# Binding beside the tryptophan of a glutaredoxin domain

A single tryptophan, carried on a loop, marks this site on the target, a glutaredoxin domain-containing protein. The site also takes in a Cys-Pro-Tyr-Cys motif and several polar loops. The binder was a 91-residue minibinder that met this surface with its first two helices and the loop between them.

Target sequence: MAQPQLTLYIGGSCPYCARVTDYLQKNPMKIEIKDVWSDESANKEFLALTGGRTQVPCLKINDSFMHESLDIIEKLKEIQQADIQKE

Starting binder: SKRERLIQRYFKFFILQVLQGSLESKEYKNEPNDIIFQAEYMVKKHKKDIKTKEKMKKIVRKAAKSVKNSKSSKVLKAEKIILKKIDEIYN

Structure prediction before any mutation:
């Protein structure tokens, strides 16, 4: 029952963000995606989470966060794989 | 237009991301090739929406002026790289 709450913060024209969103299009999972470059409310939420760091993409996992598009993809794979093994 | 304002906003945040890069990042080394790659991606992505290089350059210059510390050497360098990419891609 401990499914993490996932939010991906992106910038709409960022190539590293496209890396993650392309992965999610091919490997759908329950995750919110927020464009912090186009949405001021999402930007304020993002900066409050990170303490002012603007780097995108950023993955929020419950109350914590991580950066780096390739690390984020690996983490999403781990979460999906953990769900399969809990069968 | 709303699309031009969105594109200007995307360039503004790209410039901000370049300024912050390299501290703990694996992806933002603050090296010219990393900045050039990202600028090329953004210019190519938006060329279909902005028909002339003069209009695209105007959008980028407005984005660079809207950034805090817009006269810093880092902002001017990022702007120069983007403008050079516009010249290359539109020609």
């Amino acid at each position: 029952m401990a499914q993490p709450q996932l939010t991906l913060y992106i910038g709409g024209s960022c190539p590293y963000c496209a890396r993650v969103t392309d992965y999610l299009q091919k490997n759908p999972m329950k995750i919110e995606i927020k464009d912090v470059w186009s949405d001021e409310s999402a930007n304020k939420e993002f900066l409050a989470l990170t303490g002012g760091r603007t780097q995108v993409p950023c993955l929020k996992i419950n109350d914590s966060f991580m950066h780096e598009s390739l690390d984020i993809i690996e983490k999403l794979k781990e979460i999906q794989q953990a769900d399969i093994q809990k069968e | 237009s709303k699309r031009e304002r969105l594109i200007q906003r995307y360039f503004k945040f790209f410039i901000l991301q370049v300024l912050q890069g390299s501290l703990e990042s694996k992806e933002y080394k603050n090296e010219p090739n990393d900045i050039i790659f990202q600028a090329e991606y953004m210019v190519k992505k938006h060329k279909k929406d902005i028909k002339t290089k003069e209009k695209m350059k105007k959008i980028v210059r407005k984005a660079a002026k809207s950034v805090k510390n817009s006269k810093s050497s880092k902002v001017l360098k990022a702007e120069k790289i983007i403008l050079k990419k516009i010249d290359e891609i539109y020609n």

All structures and binding effects described here were predicted by computation, and none was measured in a laboratory. Each variant was made from the best design so far, called the template, and compared with it.

## The two helices

Carrying Phe13 to Met in binder helix 1, the modelled complex appeared more stable than the starting one. Both side chains lay against target Trp37, so flexible methionine may simply have fitted the indole ring better, although contacts also shifted in the binder's loop. This variant became the template.

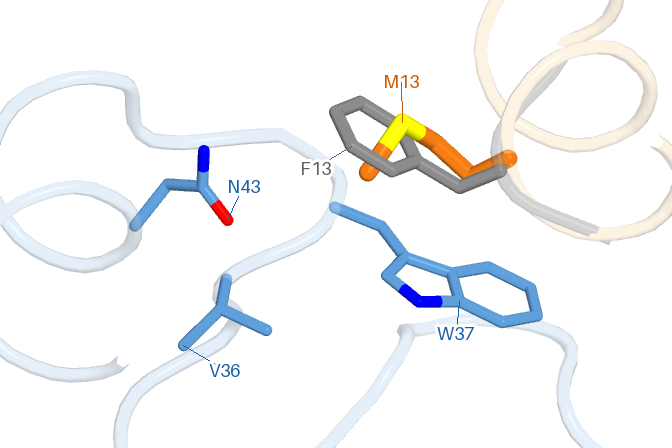
Phe13 to Met near target Val36, Trp37 and Asn43, with the old side chain gray, the new one orange and target residues blue. Only one of the repeated predictions is pictured each time, with dashes for its possible hydrogen bonds; the description keeps to bonds found in a majority of the models.

The form with Leu16 to Glu and Gln17 to Val, both in helix 1, was predicted to grip the target more tightly. In the template, Gln17 had only grazed the target, whereas Val17 settled against target Trp37 and Thr54, and binder Phe14 also reached Trp37. Glu16 merely brushed target Thr54. Better nonpolar packing was a plausible cause, but neither mutation was tested alone. Both were carried forward.

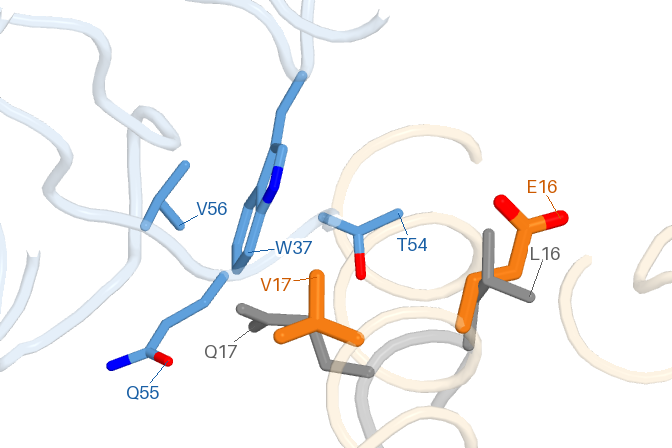
Leu16 to Glu and Gln17 to Val, with target Trp37, Thr54, Gln55 and Val56.

Gln38 to Val, in helix 2, probably impaired binding severely, according to the prediction. Glutamine had rested on target Pro15 and Tyr16, and with valine no reliable complex emerged. A short, branched side chain may lack the reach, and it suits a helix less well.

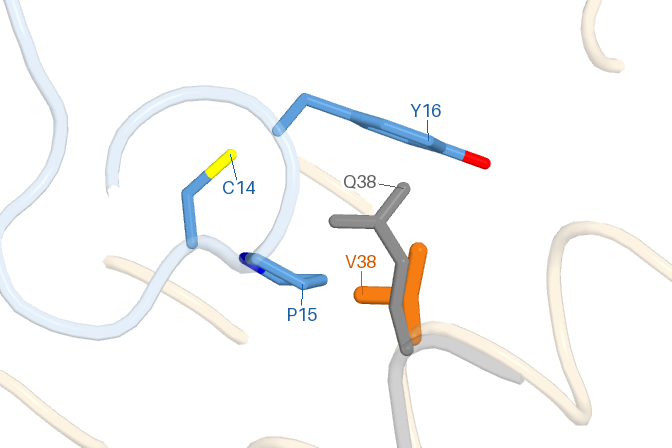
Gln38 to Val, overlaid on the template's pose, with target Cys14, Pro15 and Tyr16.

Judged against the template, Arg9 to Tyr with Lys45 to Asn conferred greatly diminished predicted binding. Arg9 in helix 1 had lain along target Trp37, and Lys45 in helix 2 against target Ser13. The variant could not be placed with confidence, and the blame could not be divided.

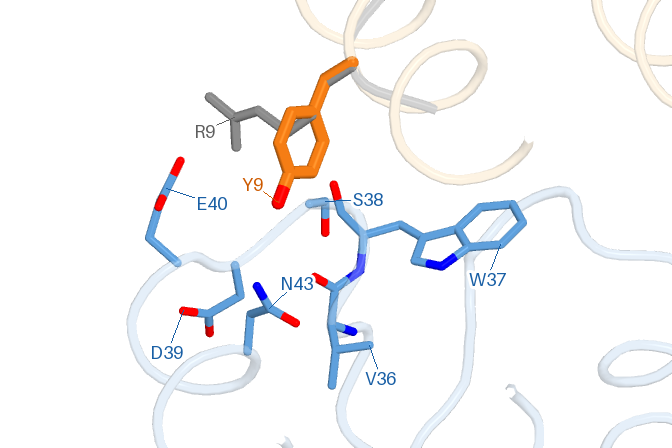
Arg9 to Tyr, overlaid on the template's pose, with target Trp37, Ser38 and Glu40.

## The connecting loop

In terms of predicted binding, Tyr28 to Leu was a large step backward. The tyrosine had touched target Tyr16 and Gln55 and hydrogen-bonded to the backbone of target Val56. Leucine kept only the Tyr16 contact, suggesting that the ring's reach and its hydroxyl mattered.

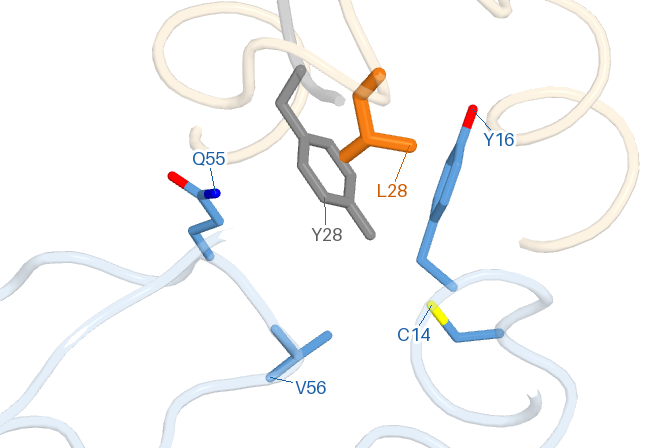
Tyr28 to Leu, with target Tyr16, Gln55 and Val56.

With Glu27 to Ile, the computed complex appeared less stable than the template's. Glutamate had formed a salt bridge with target Arg19 and hydrogen bonds with target Ser69. Isoleucine offered nonpolar contact with target Tyr16 and Leu70, which apparently did not repay those polar losses.

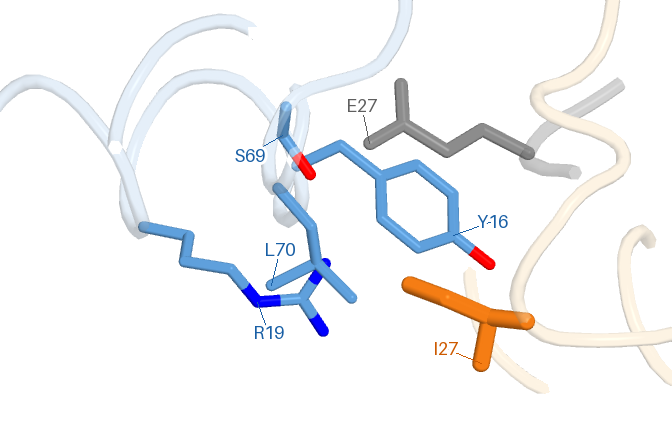
Glu27 to Ile, with the template overlaid on the new pose, near target Tyr16, Arg19, Ser69 and Leu70.

## The aromatic residues around target Trp37

The Phe14 to Arg form of the binder was predicted to hold the target far less tightly. Phe14 in helix 1 had leaned on target Trp37, and the variant found no convincing placement. A charge was perhaps too costly in this nonpolar cluster.

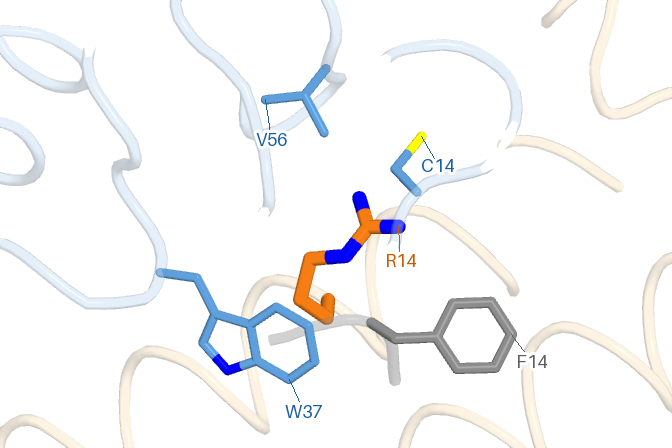
Phe14 to Arg, with target Cys14, Trp37 and Val56.

Together, Leu6 to Lys, Phe14 to Tyr, Gln38 to Asp and Tyr41 to Lys were expected to impair binding greatly. The original residues, spread over both helices, had covered target Ser38, Trp37, Pro15, Tyr16 and Ser13. No dependable complex was obtained. Adding polarity across this packed face may have been responsible, but no single mutation could be blamed.

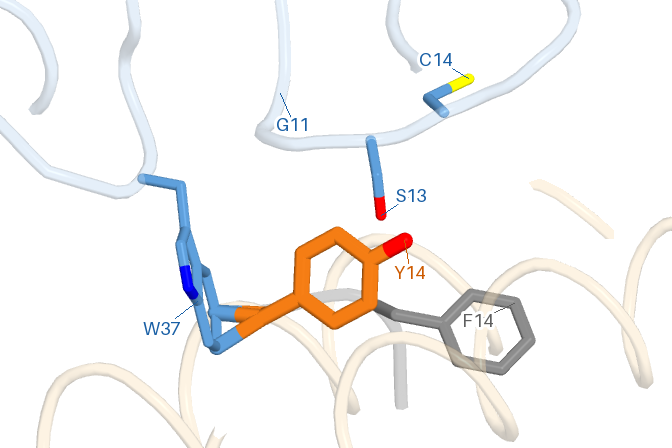
Phe14 to Tyr, with target Gly11, Ser13, Cys14 and Trp37.

Compared with the template, Tyr10 to Ser conferred much weaker predicted binding. From helix 1, the tyrosine had spanned target Gly12, Trp37 and Ser38 and hydrogen-bonded to target Asp35. Serine only skimmed target Ser13 and Trp37. It retained a hydroxyl, but seemingly the ring was needed to fill the space and deliver that group to its partner.

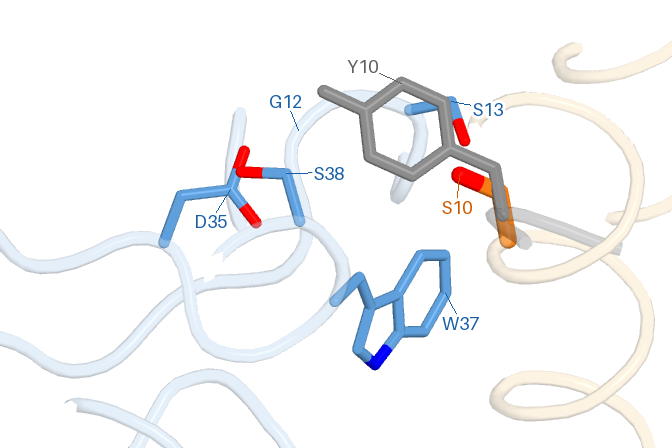
Tyr10 to Ser, with target Gly12, Asp35, Trp37 and Ser38.

## The surface near target Tyr16 and Thr54

For predicted binding, the combination of Ser25 to His, Asn33 to Asp, Asp34 to Asn and Lys55 to Gln was an improvement over the template. Asp34 in helix 2 had made no lasting contact, whereas Asn34 lay against target Tyr16 and hydrogen-bonded to it. In the loop, His25 gave up serine's bond to target Gln55 but held target Glu68 through both side chain and backbone. Binder positions 33 and 55 had no steady partner before or after.

The new bonds may explain the gain, though no mutation was isolated. All four entered the template, in which binder Glu24 now bonded to target Ser69 and binder Val17 had left target Trp37.

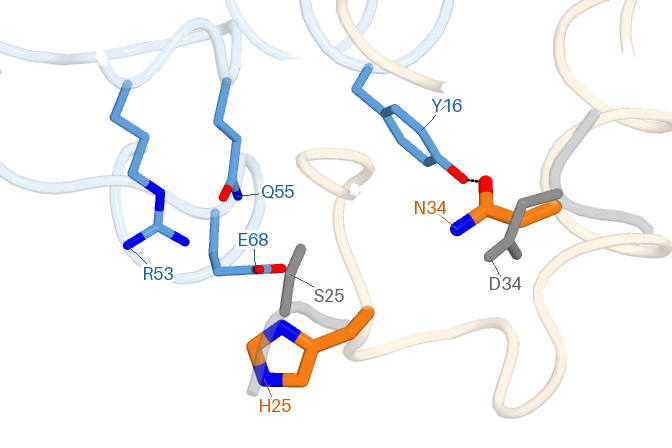
Ser25 to His and Asp34 to Asn, with target Tyr16, Arg53, Gln55 and Glu68.

Carrying Glu27 to Asp, the modelled complex appeared far less stable than the new template's. The remaining contact of this loop glutamate had been its salt bridge with target Arg19, and the variant gave no trustworthy structure of the complex. Aspartate keeps the charge but is one carbon shorter, so reach probably mattered too.

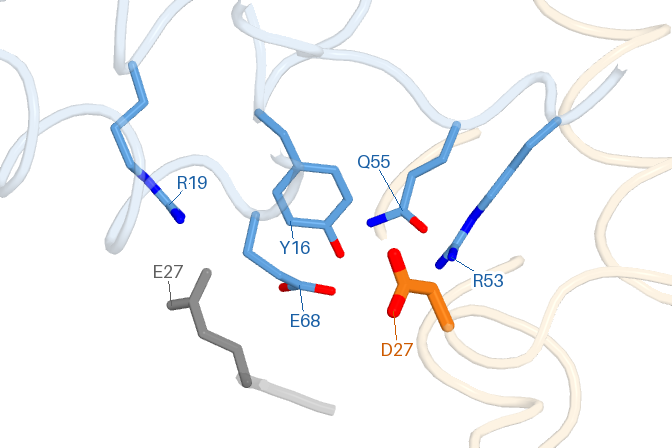
Glu27 to Asp, overlaid on the template's pose, with target Tyr16, Arg19 and Glu68.

The form with Met13 to Ile and Gln20 to Glu, in helix 1, was computed to grip much less tightly. Isoleucine still met target Trp37. Glu20 kept a hydrogen bond to target Thr54 but lost glutamine's bonds to the backbone of target Gly52 and Thr54, along with its packing there and on target Arg53. An amide can donate hydrogen bonds to backbone carbonyls and a carboxylate cannot, a plausible explanation that does not exclude a cost from Ile13.

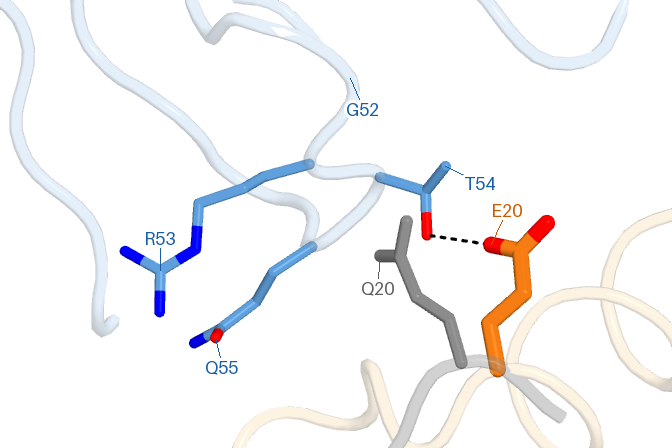
Gln20 to Glu, with target Gly52, Arg53, Thr54 and Gln55.

## Binder Tyr41 and the loop

Glu27 to Gln with Tyr41 to Trp was predicted to impair binding sharply. Tyr41 in helix 2 had covered target Ser13, Cys14 and Pro15, and the variant's placement was uncertain. Neutral glutamine cannot form the salt bridge with target Arg19, and tryptophan may have been too bulky.

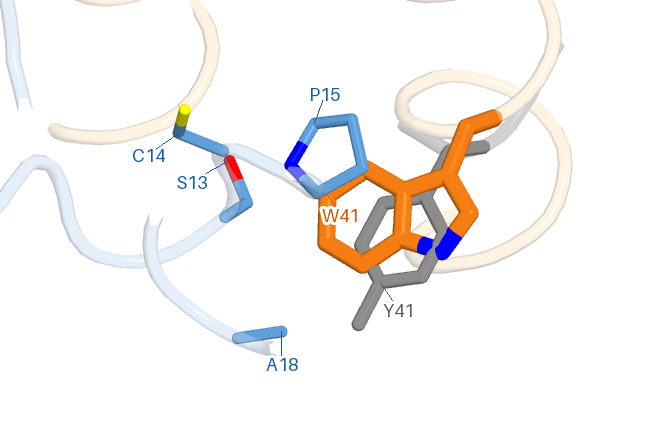
Tyr41 to Trp, overlaid on the template's pose, with target Ser13, Cys14 and Pro15.

Judged against the template, Glu27 to Ser with Tyr41 to Ile conferred far poorer computed binding. The mutations removed the charge facing target Arg19 and the ring over target Pro15, and again no reliable complex formed. Since changing position 27 alone had already been costly, neither pair showed what position 41 required.

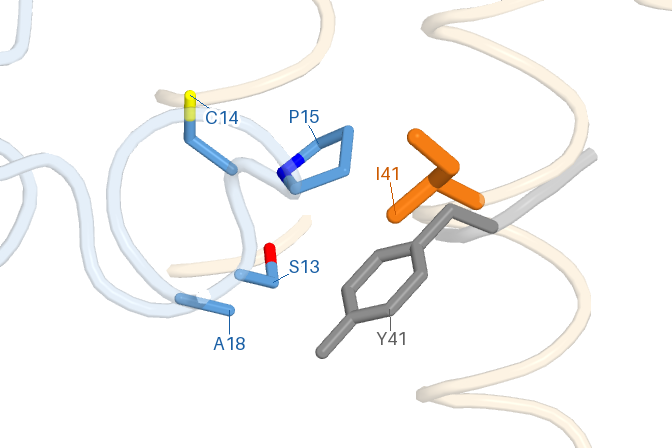
Tyr41 to Ile, overlaid on the template's pose, with target Ser13, Cys14 and Pro15.

In terms of modelled binding, Ser22 to Gly, Glu24 to Leu, Lys26 to Arg and Tyr41 to Phe together were a step backward. Phe41 preserved the tyrosine's contacts, and Arg26 kept the salt bridge with target Asp71. However, Gly22 lost touch with target Gln55, and Leu24 gave up target Tyr16, Glu68 and Ser69. The loop was therefore the likelier source of the loss.

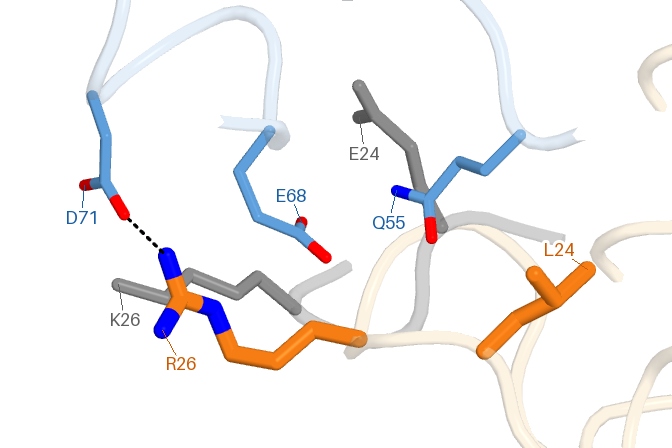
Glu24 to Leu and Lys26 to Arg, with the template overlaid on the new pose, near target Gln55, Glu68 and Asp71.

## The polar edges

With Arg9 to Asn and Ser22 to Gly, the predicted complex appeared less stable than the template's. Asn9 kept the hydrogen bond to the backbone of target Trp37 but lost arginine's packing on that residue and its salt bridge with target Glu40. Gly22 scarcely reached target Gln55 and may have loosened the loop. Either mutation could have contributed.

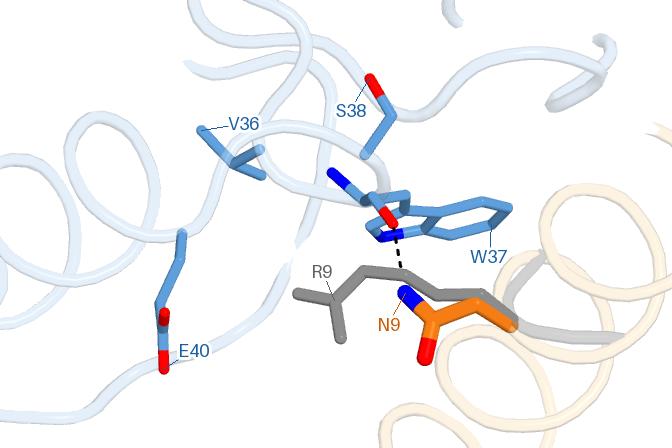
Arg9 to Asn, with target Val36, Trp37, Ser38 and Glu40.

The form bearing Glu16 to Gln, Ser22 to Asp, Glu24 to Phe and Asn34 to Trp was expected to grip the target far less tightly. Gln16 and Asp22 made no lasting contact. Phe24 turned to target Arg53 and Gln55, abandoning glutamate's bonds to target Ser69, while Trp34 only grazed target Tyr16. Large rings seemed poor substitutes for well-placed polar groups, though the individual effects remained unresolved.

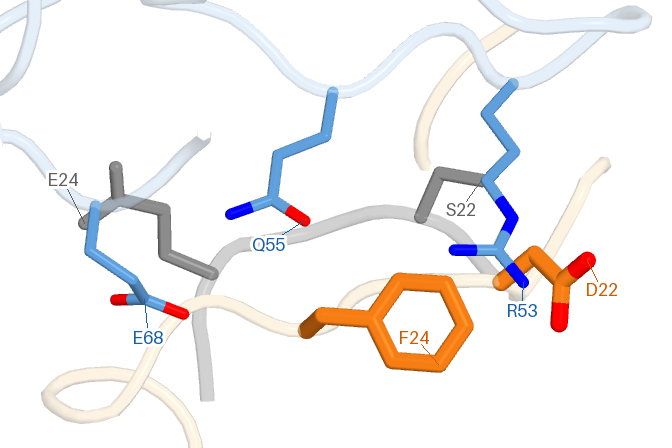
Glu24 to Phe and Ser22 to Asp, with the template overlaid on the new pose, near target Arg53, Gln55 and Glu68.

## The whole interface

The best design carried Phe13 to Met, Leu16 to Glu, Gln17 to Val, Ser25 to His, Asn33 to Asp, Asp34 to Asn and Lys55 to Gln. Its interface was modelled with confidence, and its predicted binding was far better than the starting binder's.

Final binder: SKRERLIQRYFKMFIEVVLQGSLEHKEYKNEPDNIIFQAEYMVKKHKKDIKTKEQMKKIVRKAAKSVKNSKSSKVLKAEKIILKKIDEIYN

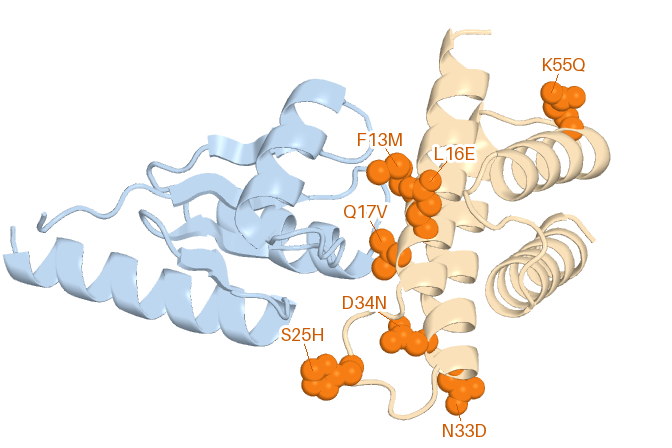
The final complex, with the target pale blue, the binder pale orange and side chains that differ from the start as orange spheres.

The predictions favored surrounding target Trp37 with aromatic and nonpolar side chains: binder Tyr10, which also reached target Asp35, Met13 and Phe14. Beside them, they favored a long, positive Arg9 facing target Glu40, and a compact Val17 and the amide of Gln20 at target Thr54. On helix 2, Gln38 and the rings of Phe37 and Tyr41 covered target Pro15, while Asn34 bonded to target Tyr16. Support for positions 9, 17, 20, 34 and 41 came only from combined mutations, and Phe37 was never varied.

In the binder's loop, the predictions favored glutamate at 27 for target Arg19, hydrogen-bonding residues at 24 and 25 for target Ser69 and Glu68, and a positive residue at 26 for target Asp71. They also favored keeping Tyr28, although it was no longer among the final contacts. They disfavored shrinking Tyr10, Glu27, Tyr28 or Gln38, placing a positive charge at 14, and trading the loop's polar contacts for hydrophobic bulk.